Engineer: The target is a DUF2147 domain-containing protein from Phenylobacterium sp. Its site mixes exposed hydrophobic side chains with acidic and basic ones, so how does a binder cover the first without stranding the charges?

The target sequence is MIAAPSTSLAQVPLAVSGDWVTPGLGGLVRLAPCTGDTSKLCGRLIWVLDERRVRRGTVGTEIIRGLAWRDGAWRDGTMLNPADGRVYKGSIRLVAGAARVSGCAGPLCQEQVWRPLASIPRP

The starting minibinder, of 73 residues, is MRRLEELARRLPPEARAPAEFMVLRFEVEPPSERELELAERYFEELGSAEPGGSLSELSRAFKRELERIRRAR

The predicted pose of the binder on its target:
Amino acid sequence: MIAAPSTSLAQVPLAVSGDWVTPGLGGLVRLAPCTGDTSKLCGRLIWVLDERRVRRGTVGTEIIRGLAWRDGAWRDGTMLNPADGRVYKGSIRLVAGAARVSGCAGPLCQEQVWRPLASIPRP
Amino acid sequence: MRRLEELARRLPPEARAPAEFMVLRFEVEPPSERELELAERYFEELGSAEPGGSLSELSRAFKRELERIRRAR
């Protein structure tokens, strides 16, 4: 596959980069290499339908920062929860074409499953 | 909805994903006639907007008006 990793320099593969839909079709997040370190994965909240569910000023900002590839997952970075503004220790793992997105505040963790925008079944 | 999908395809790359997401939302929760007309105007404005920050401003204005219409339903 042309998109498969061909070198270790640009480590964010095409499979994880792109536009991802959050649970319940609540929002759209763009995952991409970080501007300051292209070996890391970052994410920007592009759009939400119900802005009452997110803190003001969060849409358009980078809510996922600095995830490093380690042990089969993007981990060791931060995720901001747009609903409450809290920052969690974040990880993302690709499984069967979806992204399992986890955020932890100490021992308490939550997980969401995000899907690529292009993969969402149409009614 | 057909017109909305056609407008979305003509948008510049930076606006296309939000527009496609909106179309997806409308397929799942069908819009009223007023909501559809608003969305069509918004997509037309996105297609004619200058590069830069105007996409954010248009998006916020659209969302505010959409919410106002929905509360009146």

Analyst: Every structure here is computed rather than measured, as is every verdict on whether binding rises, falls or holds. The starting design has no reliably predicted placement on the target.

Engineer: The first round is R34Y, in the binder's third helix, where Arg34 has no dependable contacts. Is this predicted to make a better binder?

Analyst: Yes, it is. Tyr34 lies against the target's Asp50 and Arg52 and hydrogen-bonds to the Glu51 backbone. A ring with a polar tip probably suits this charged edge. The variant becomes the parent sequence.

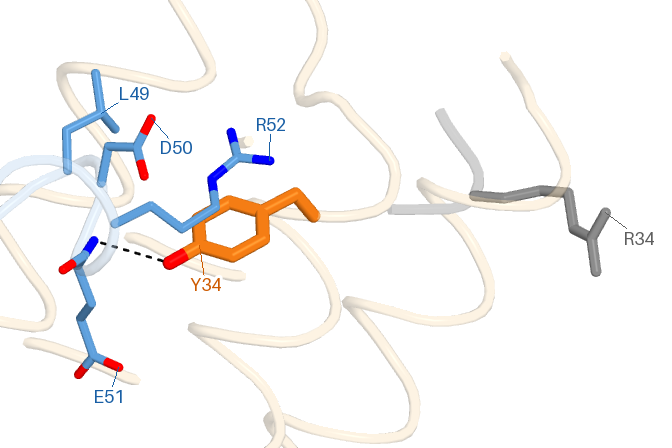
R34Y near the target's Asp50, Glu51 and Arg52, with the old binder laid onto the new pose, the old side chain gray, the new orange and target residues blue. Only one of the repeated predictions is pictured each time, with dashes for its possible hydrogen bonds; the text goes by what most predictions agree on, which may be fewer bonds.

Engineer: In the second helix, Ala17 grazes the target's Asp19, Leu28, Arg30 and Leu117. Is binding modelled as better with A17P?

Analyst: No, far worse. The binder no longer has a reliable placement. Proline lacks a backbone NH and may distort the helix here.

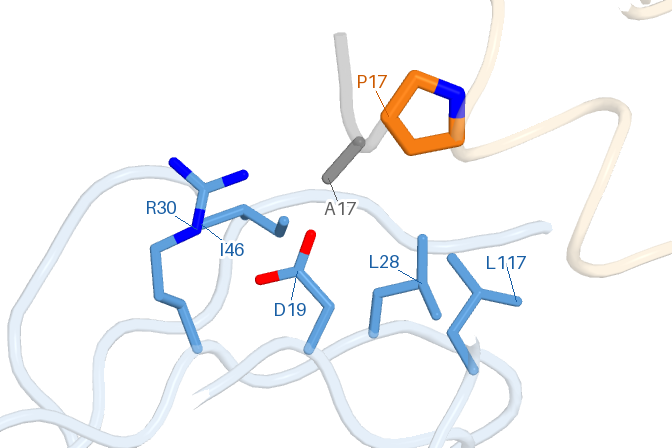
A17P with the target's Asp19, Leu28, Arg30 and Leu117.

Engineer: The binder's Val28, in the same helix, touches the target's Leu25. Does V28F help or hurt?

Analyst: It is predicted to help, and joins the parent sequence. Phe28 keeps that contact and reaches the target's Ile120 and Pro123. A longer hydrophobic side chain likely covers this nonpolar patch better.

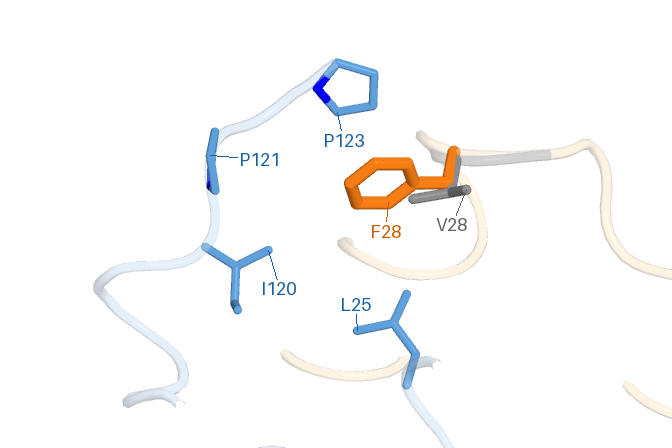
V28F with the target's Leu25, Ile120 and Pro123.

Engineer: Pro18, also in the second helix, rests on the target's Trp47. Does P18V improve on the parent sequence?

Analyst: Yes, predicted binding improves greatly, and Val18 is carried forward. It touches both Ile46 and Trp47. The binder's Pro13 gains a backbone hydrogen bond to the target's Arg30, while its Glu14 meets Ile46 and forms a salt bridge with Arg44. A compact hydrophobic residue with a normal backbone may let this end of the helix settle.

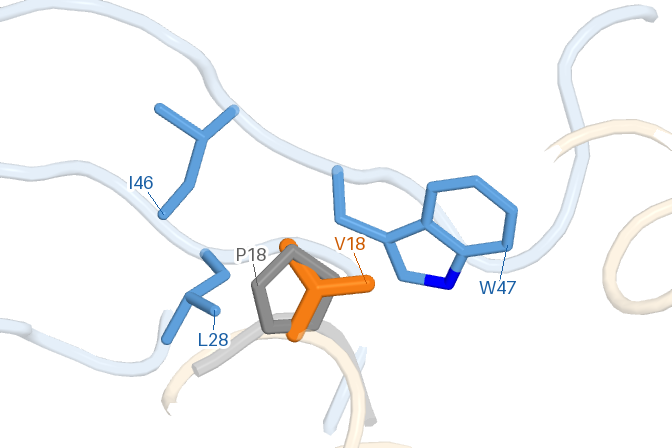
P18V with the target's Ile46 and Trp47.

Engineer: With Val18 against Ile46 and Trp47, tell me whether V18L leaves binding better or worse.

Analyst: Far worse, by prediction. Leu18 touches the same pair, but the binder loses Glu14's salt bridge, Phe21's contact with Leu49 and Tyr42's with Trp47. The longer side chain probably wedges the surfaces apart.

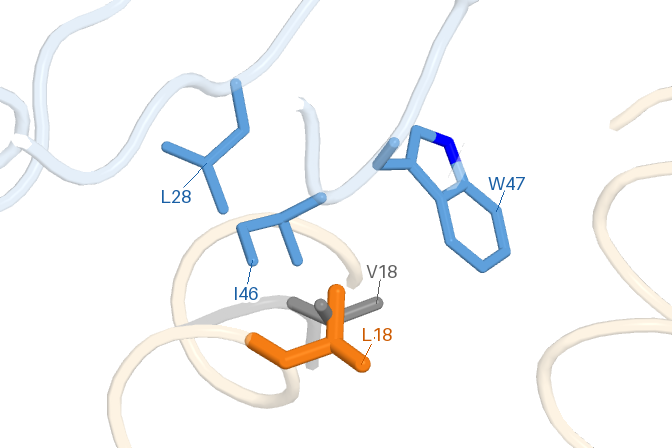
V18L with the target's Ile46 and Trp47.

Engineer: Phe28 spans the target's Leu25, Ile120 and Pro123. Does F28M make a better binder?

Analyst: No, it is predicted to be about the same, so Phe28 stays. Met28 touches only Leu25, which suggests that a sizeable hydrophobic group there matters more than the ring's extra reach.

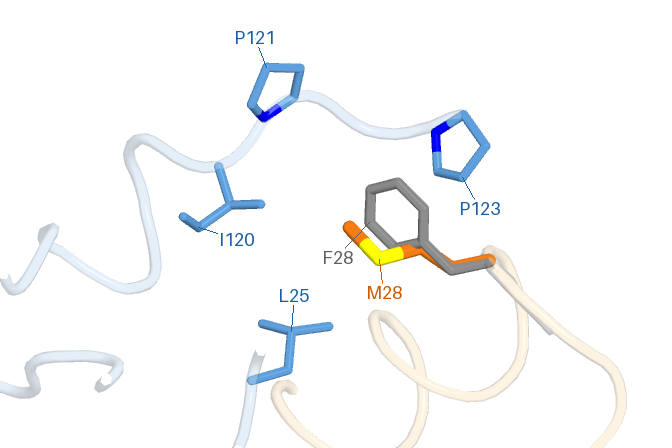
F28M with the target's Leu25, Ile120 and Pro123.

Engineer: Ala17 now sits against the target's Asp19. Does the binder bind better with A17L?

Analyst: No, predicted binding is worse. Leu17 still meets Asp19, and the binder's Arg25 and Leu38 pick up the target's Leu25 and Leu49, respectively. But Pro13 loses its hydrogen bond, Val18 leaves Ile46 and Phe21 leaves Leu117. The added bulk seems to shift the helix.

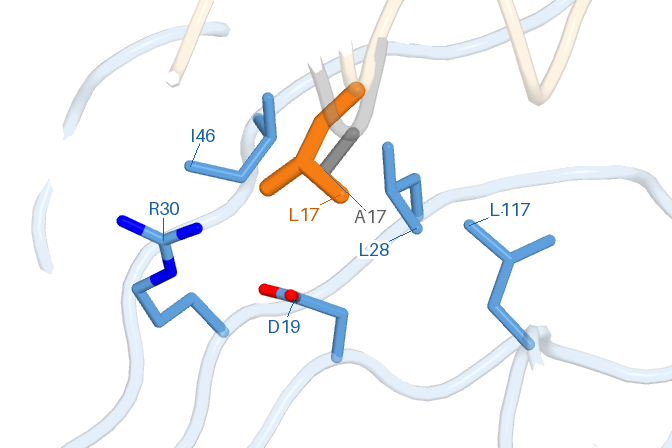
A17L with the target's Asp19, Leu28, Arg30 and Leu117.

Engineer: Tyr42, in the third helix, leans on the target's Trp47. Does Y42M help or hurt?

Analyst: It hurts greatly in the prediction. Met42 only brushes Trp47. The binder's Arg25 gains the target's Leu25, but Pro13's hydrogen bond and Ala17's contact with Asp19 disappear. A broad ring probably braces against tryptophan better than a flexible chain does.

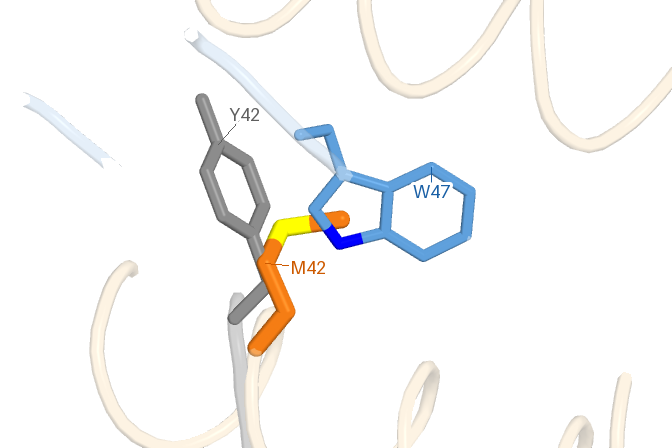
Y42M with the target's Trp47.

Engineer: Glu5, in the first helix, forms a salt bridge with the target's Arg122. Does E5W improve on the parent sequence?

Analyst: No, computed binding is on a par, and Glu5 stays. Trp5 lies against Arg122, and the binder's Glu14 gains a contact with Arg30. These contacts may offset the lost charge pair.

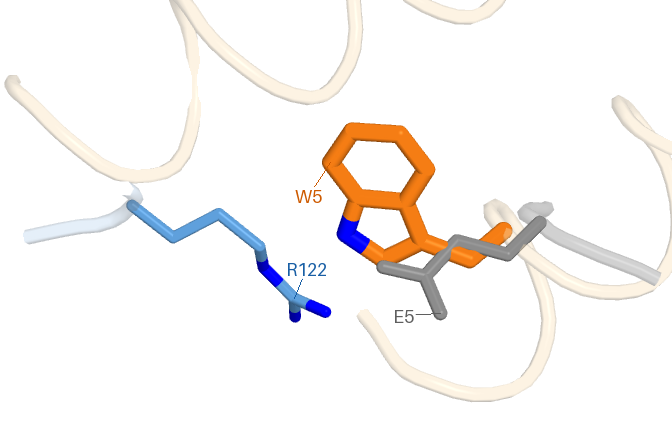
E5W with the target's Arg122.

Engineer: The binder's Arg25, in the second helix, touches the target's Leu49. Does R25D leave binding better or worse?

Analyst: Far worse, as modelled. Asp25 still touches Leu49, so the contacts don't explain it. Possibly a short, acidic side chain is unwelcome beside a leucine followed by Asp50 and Glu51.

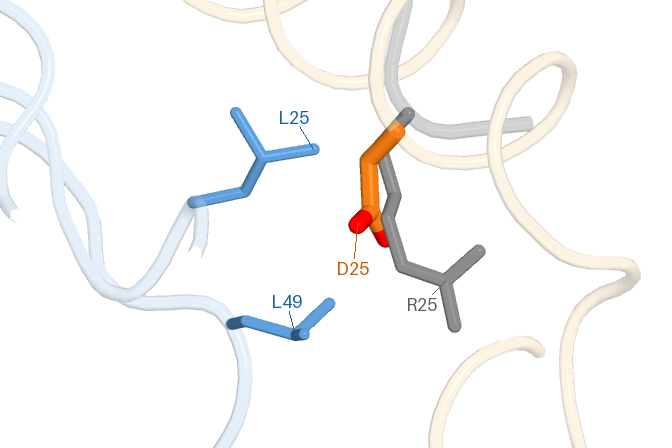
R25D with the target's Leu25 and Leu49.

Engineer: Leu38, in the third helix, contacts the target's Trp47 and Glu51. Does L38I make a better binder?

Analyst: No, a worse one is predicted. Ile38 keeps both contacts. The binder's Arg25 gains the target's Leu25 and its Glu35 gains Leu49, but Phe21 loses Leu49. Branching next to the backbone may disturb the fit around that leucine.

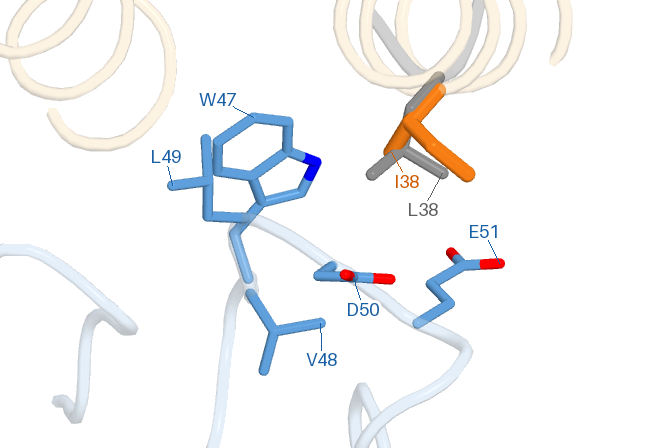
L38I with the target's Trp47, Leu49 and Glu51.

Engineer: Back to Val18, against the target's Ile46 and Trp47. Is binding better with V18D?

Analyst: No, it is predicted to be far worse, with no trustworthy placement for the binder. Burying a carboxylate against two hydrophobic residues would likely cost it water without offering a partner.

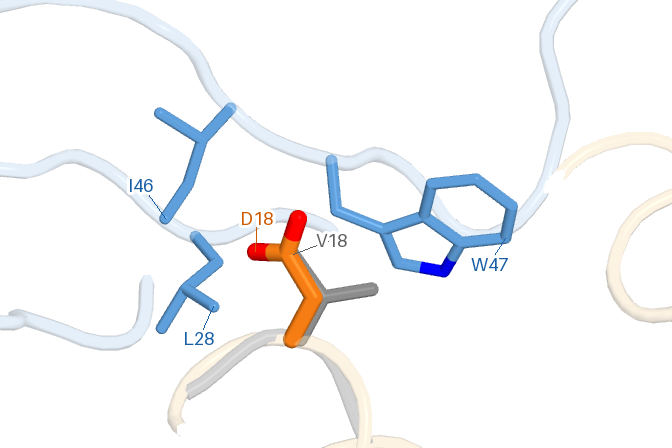
V18D near the target's Ile46 and Trp47, with the variant laid onto the earlier design's pose.

Engineer: Glu27, in the second helix, forms a salt bridge with the target's Arg122 and touches Pro123. Does E27Y help or hurt?

Analyst: It is expected to hurt. Tyr27 keeps Pro123 but loses the salt bridge, and the binder's Phe28 slips off Ile120. The missing charge is a plausible cause.

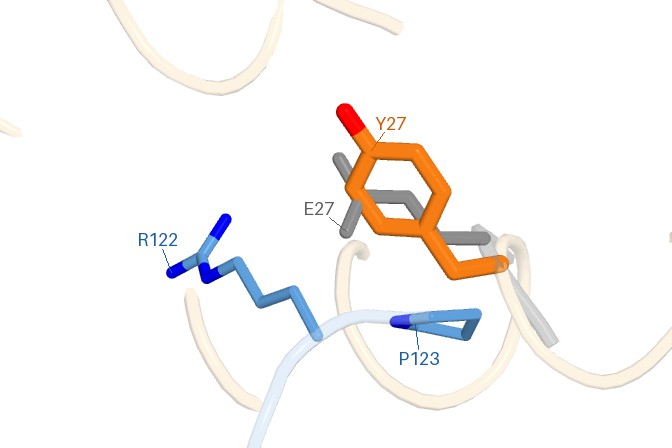
E27Y with the target's Arg122 and Pro123.

Engineer: What about E27N, replacing that same partner of Arg122 and Pro123? Does it improve on the parent sequence?

Analyst: No, predicted binding declines. Asn27 touches only Pro123, and the binder's Glu5 also loses its salt bridge to Arg122. With a large and a small neutral residue both falling short, the negative charge appears to matter.

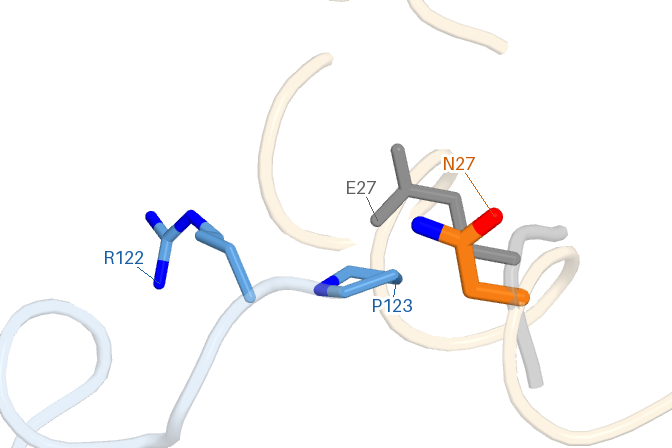
E27N with the target's Arg122 and Pro123.

Engineer: Tyr34 lies along the target's Asp50 and Arg52 and hydrogen-bonds to the Glu51 backbone. Does Y34S leave binding better or worse?

Analyst: Worse, by prediction. Ser34 makes only faint contact with Arg52. It keeps a hydroxyl, but seemingly needs the ring to position that group and cover the surface.

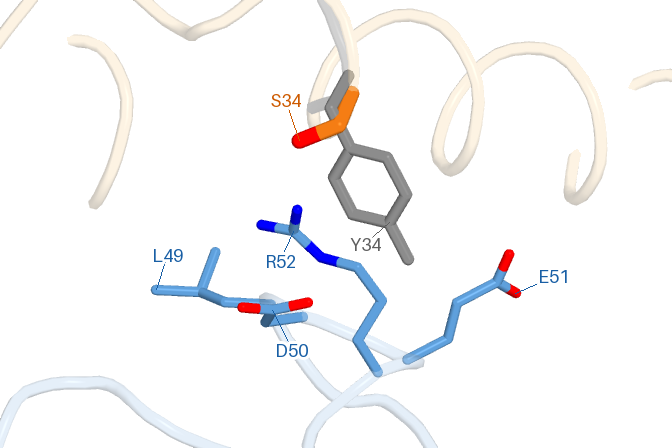
Y34S with the target's Asp50, Glu51 and Arg52.

Engineer: Leu24, in the second helix, rests against the target's Ile120. Does L24K make a better binder?

Analyst: No, a far worse one in the model. Lys24 touches Ile120 and Arg122 and hydrogen-bonds to the backbones of Leu117 and Ile120, but the binder's Phe28 loses the target's Leu25 and Ile120, even as Arg25 gains that leucine. The new bonds probably cannot repay placing a positive charge in a hydrophobic patch beside an arginine.

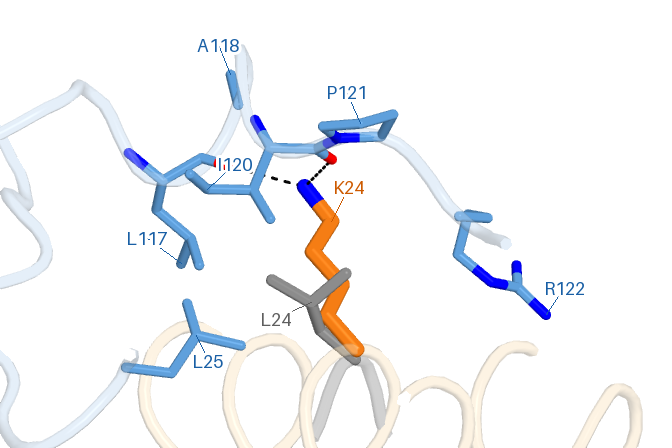
L24K with the target's Leu25, Leu117, Ile120 and Arg122.

Engineer: Which design comes out best overall?

Analyst: The one carrying R34Y, V28F and P18V. It is predicted to bind far better than the start, with a confidently modelled interface.

Its sequence is MRRLEELARRLPPEARAVAEFMVLRFEFEPPSEYELELAERYFEELGSAEPGGSLSELSRAFKRELERIRRAR

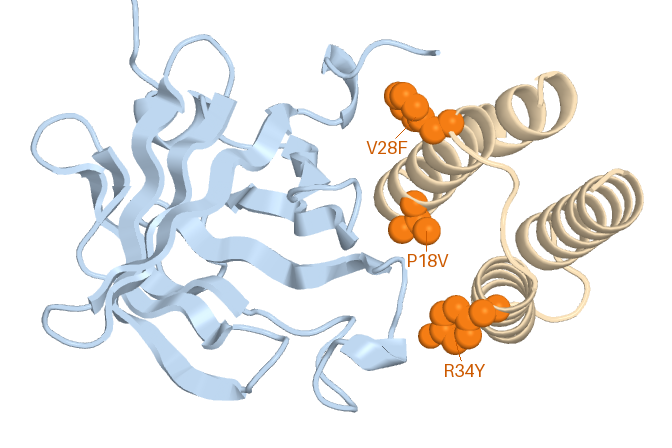
The whole final complex, with the target pale blue, the binder pale orange and side chains that differ from the start as orange spheres.

Engineer: So what does this target want from a binder?

Analyst: The predictions favor a closely fitted hydrophobic center, supplied by the second and third helices. The binder's Phe21, never mutated here, spans the target's Val21, Leu25, Gly27, Leu28, Trp47, Leu49 and Leu117. Around the target's Trp47, they favor compact valine at binder position 18, leucine at 38 and an aromatic ring at 42, with Met22 also in contact. Position 17 does best as small alanine. Toward the target's Ile120 and Leu25, they favor leucine at 24 and phenylalanine or methionine at 28.

At the rim, they favor tyrosine at 34, arginine at 25 and glutamate at 27, facing the target's Arg122, while position 5 accepts glutamate or tryptophan. The binder's Glu14 and Arg41 pair with the target's Arg44 and Glu51, though neither is tested alone. The changes to avoid are proline or extra bulk at 17 and 18, charge at 18 or 24, aspartate at 25, isoleucine at 38, and giving up the charge at 27 or the rings at 34 and 42.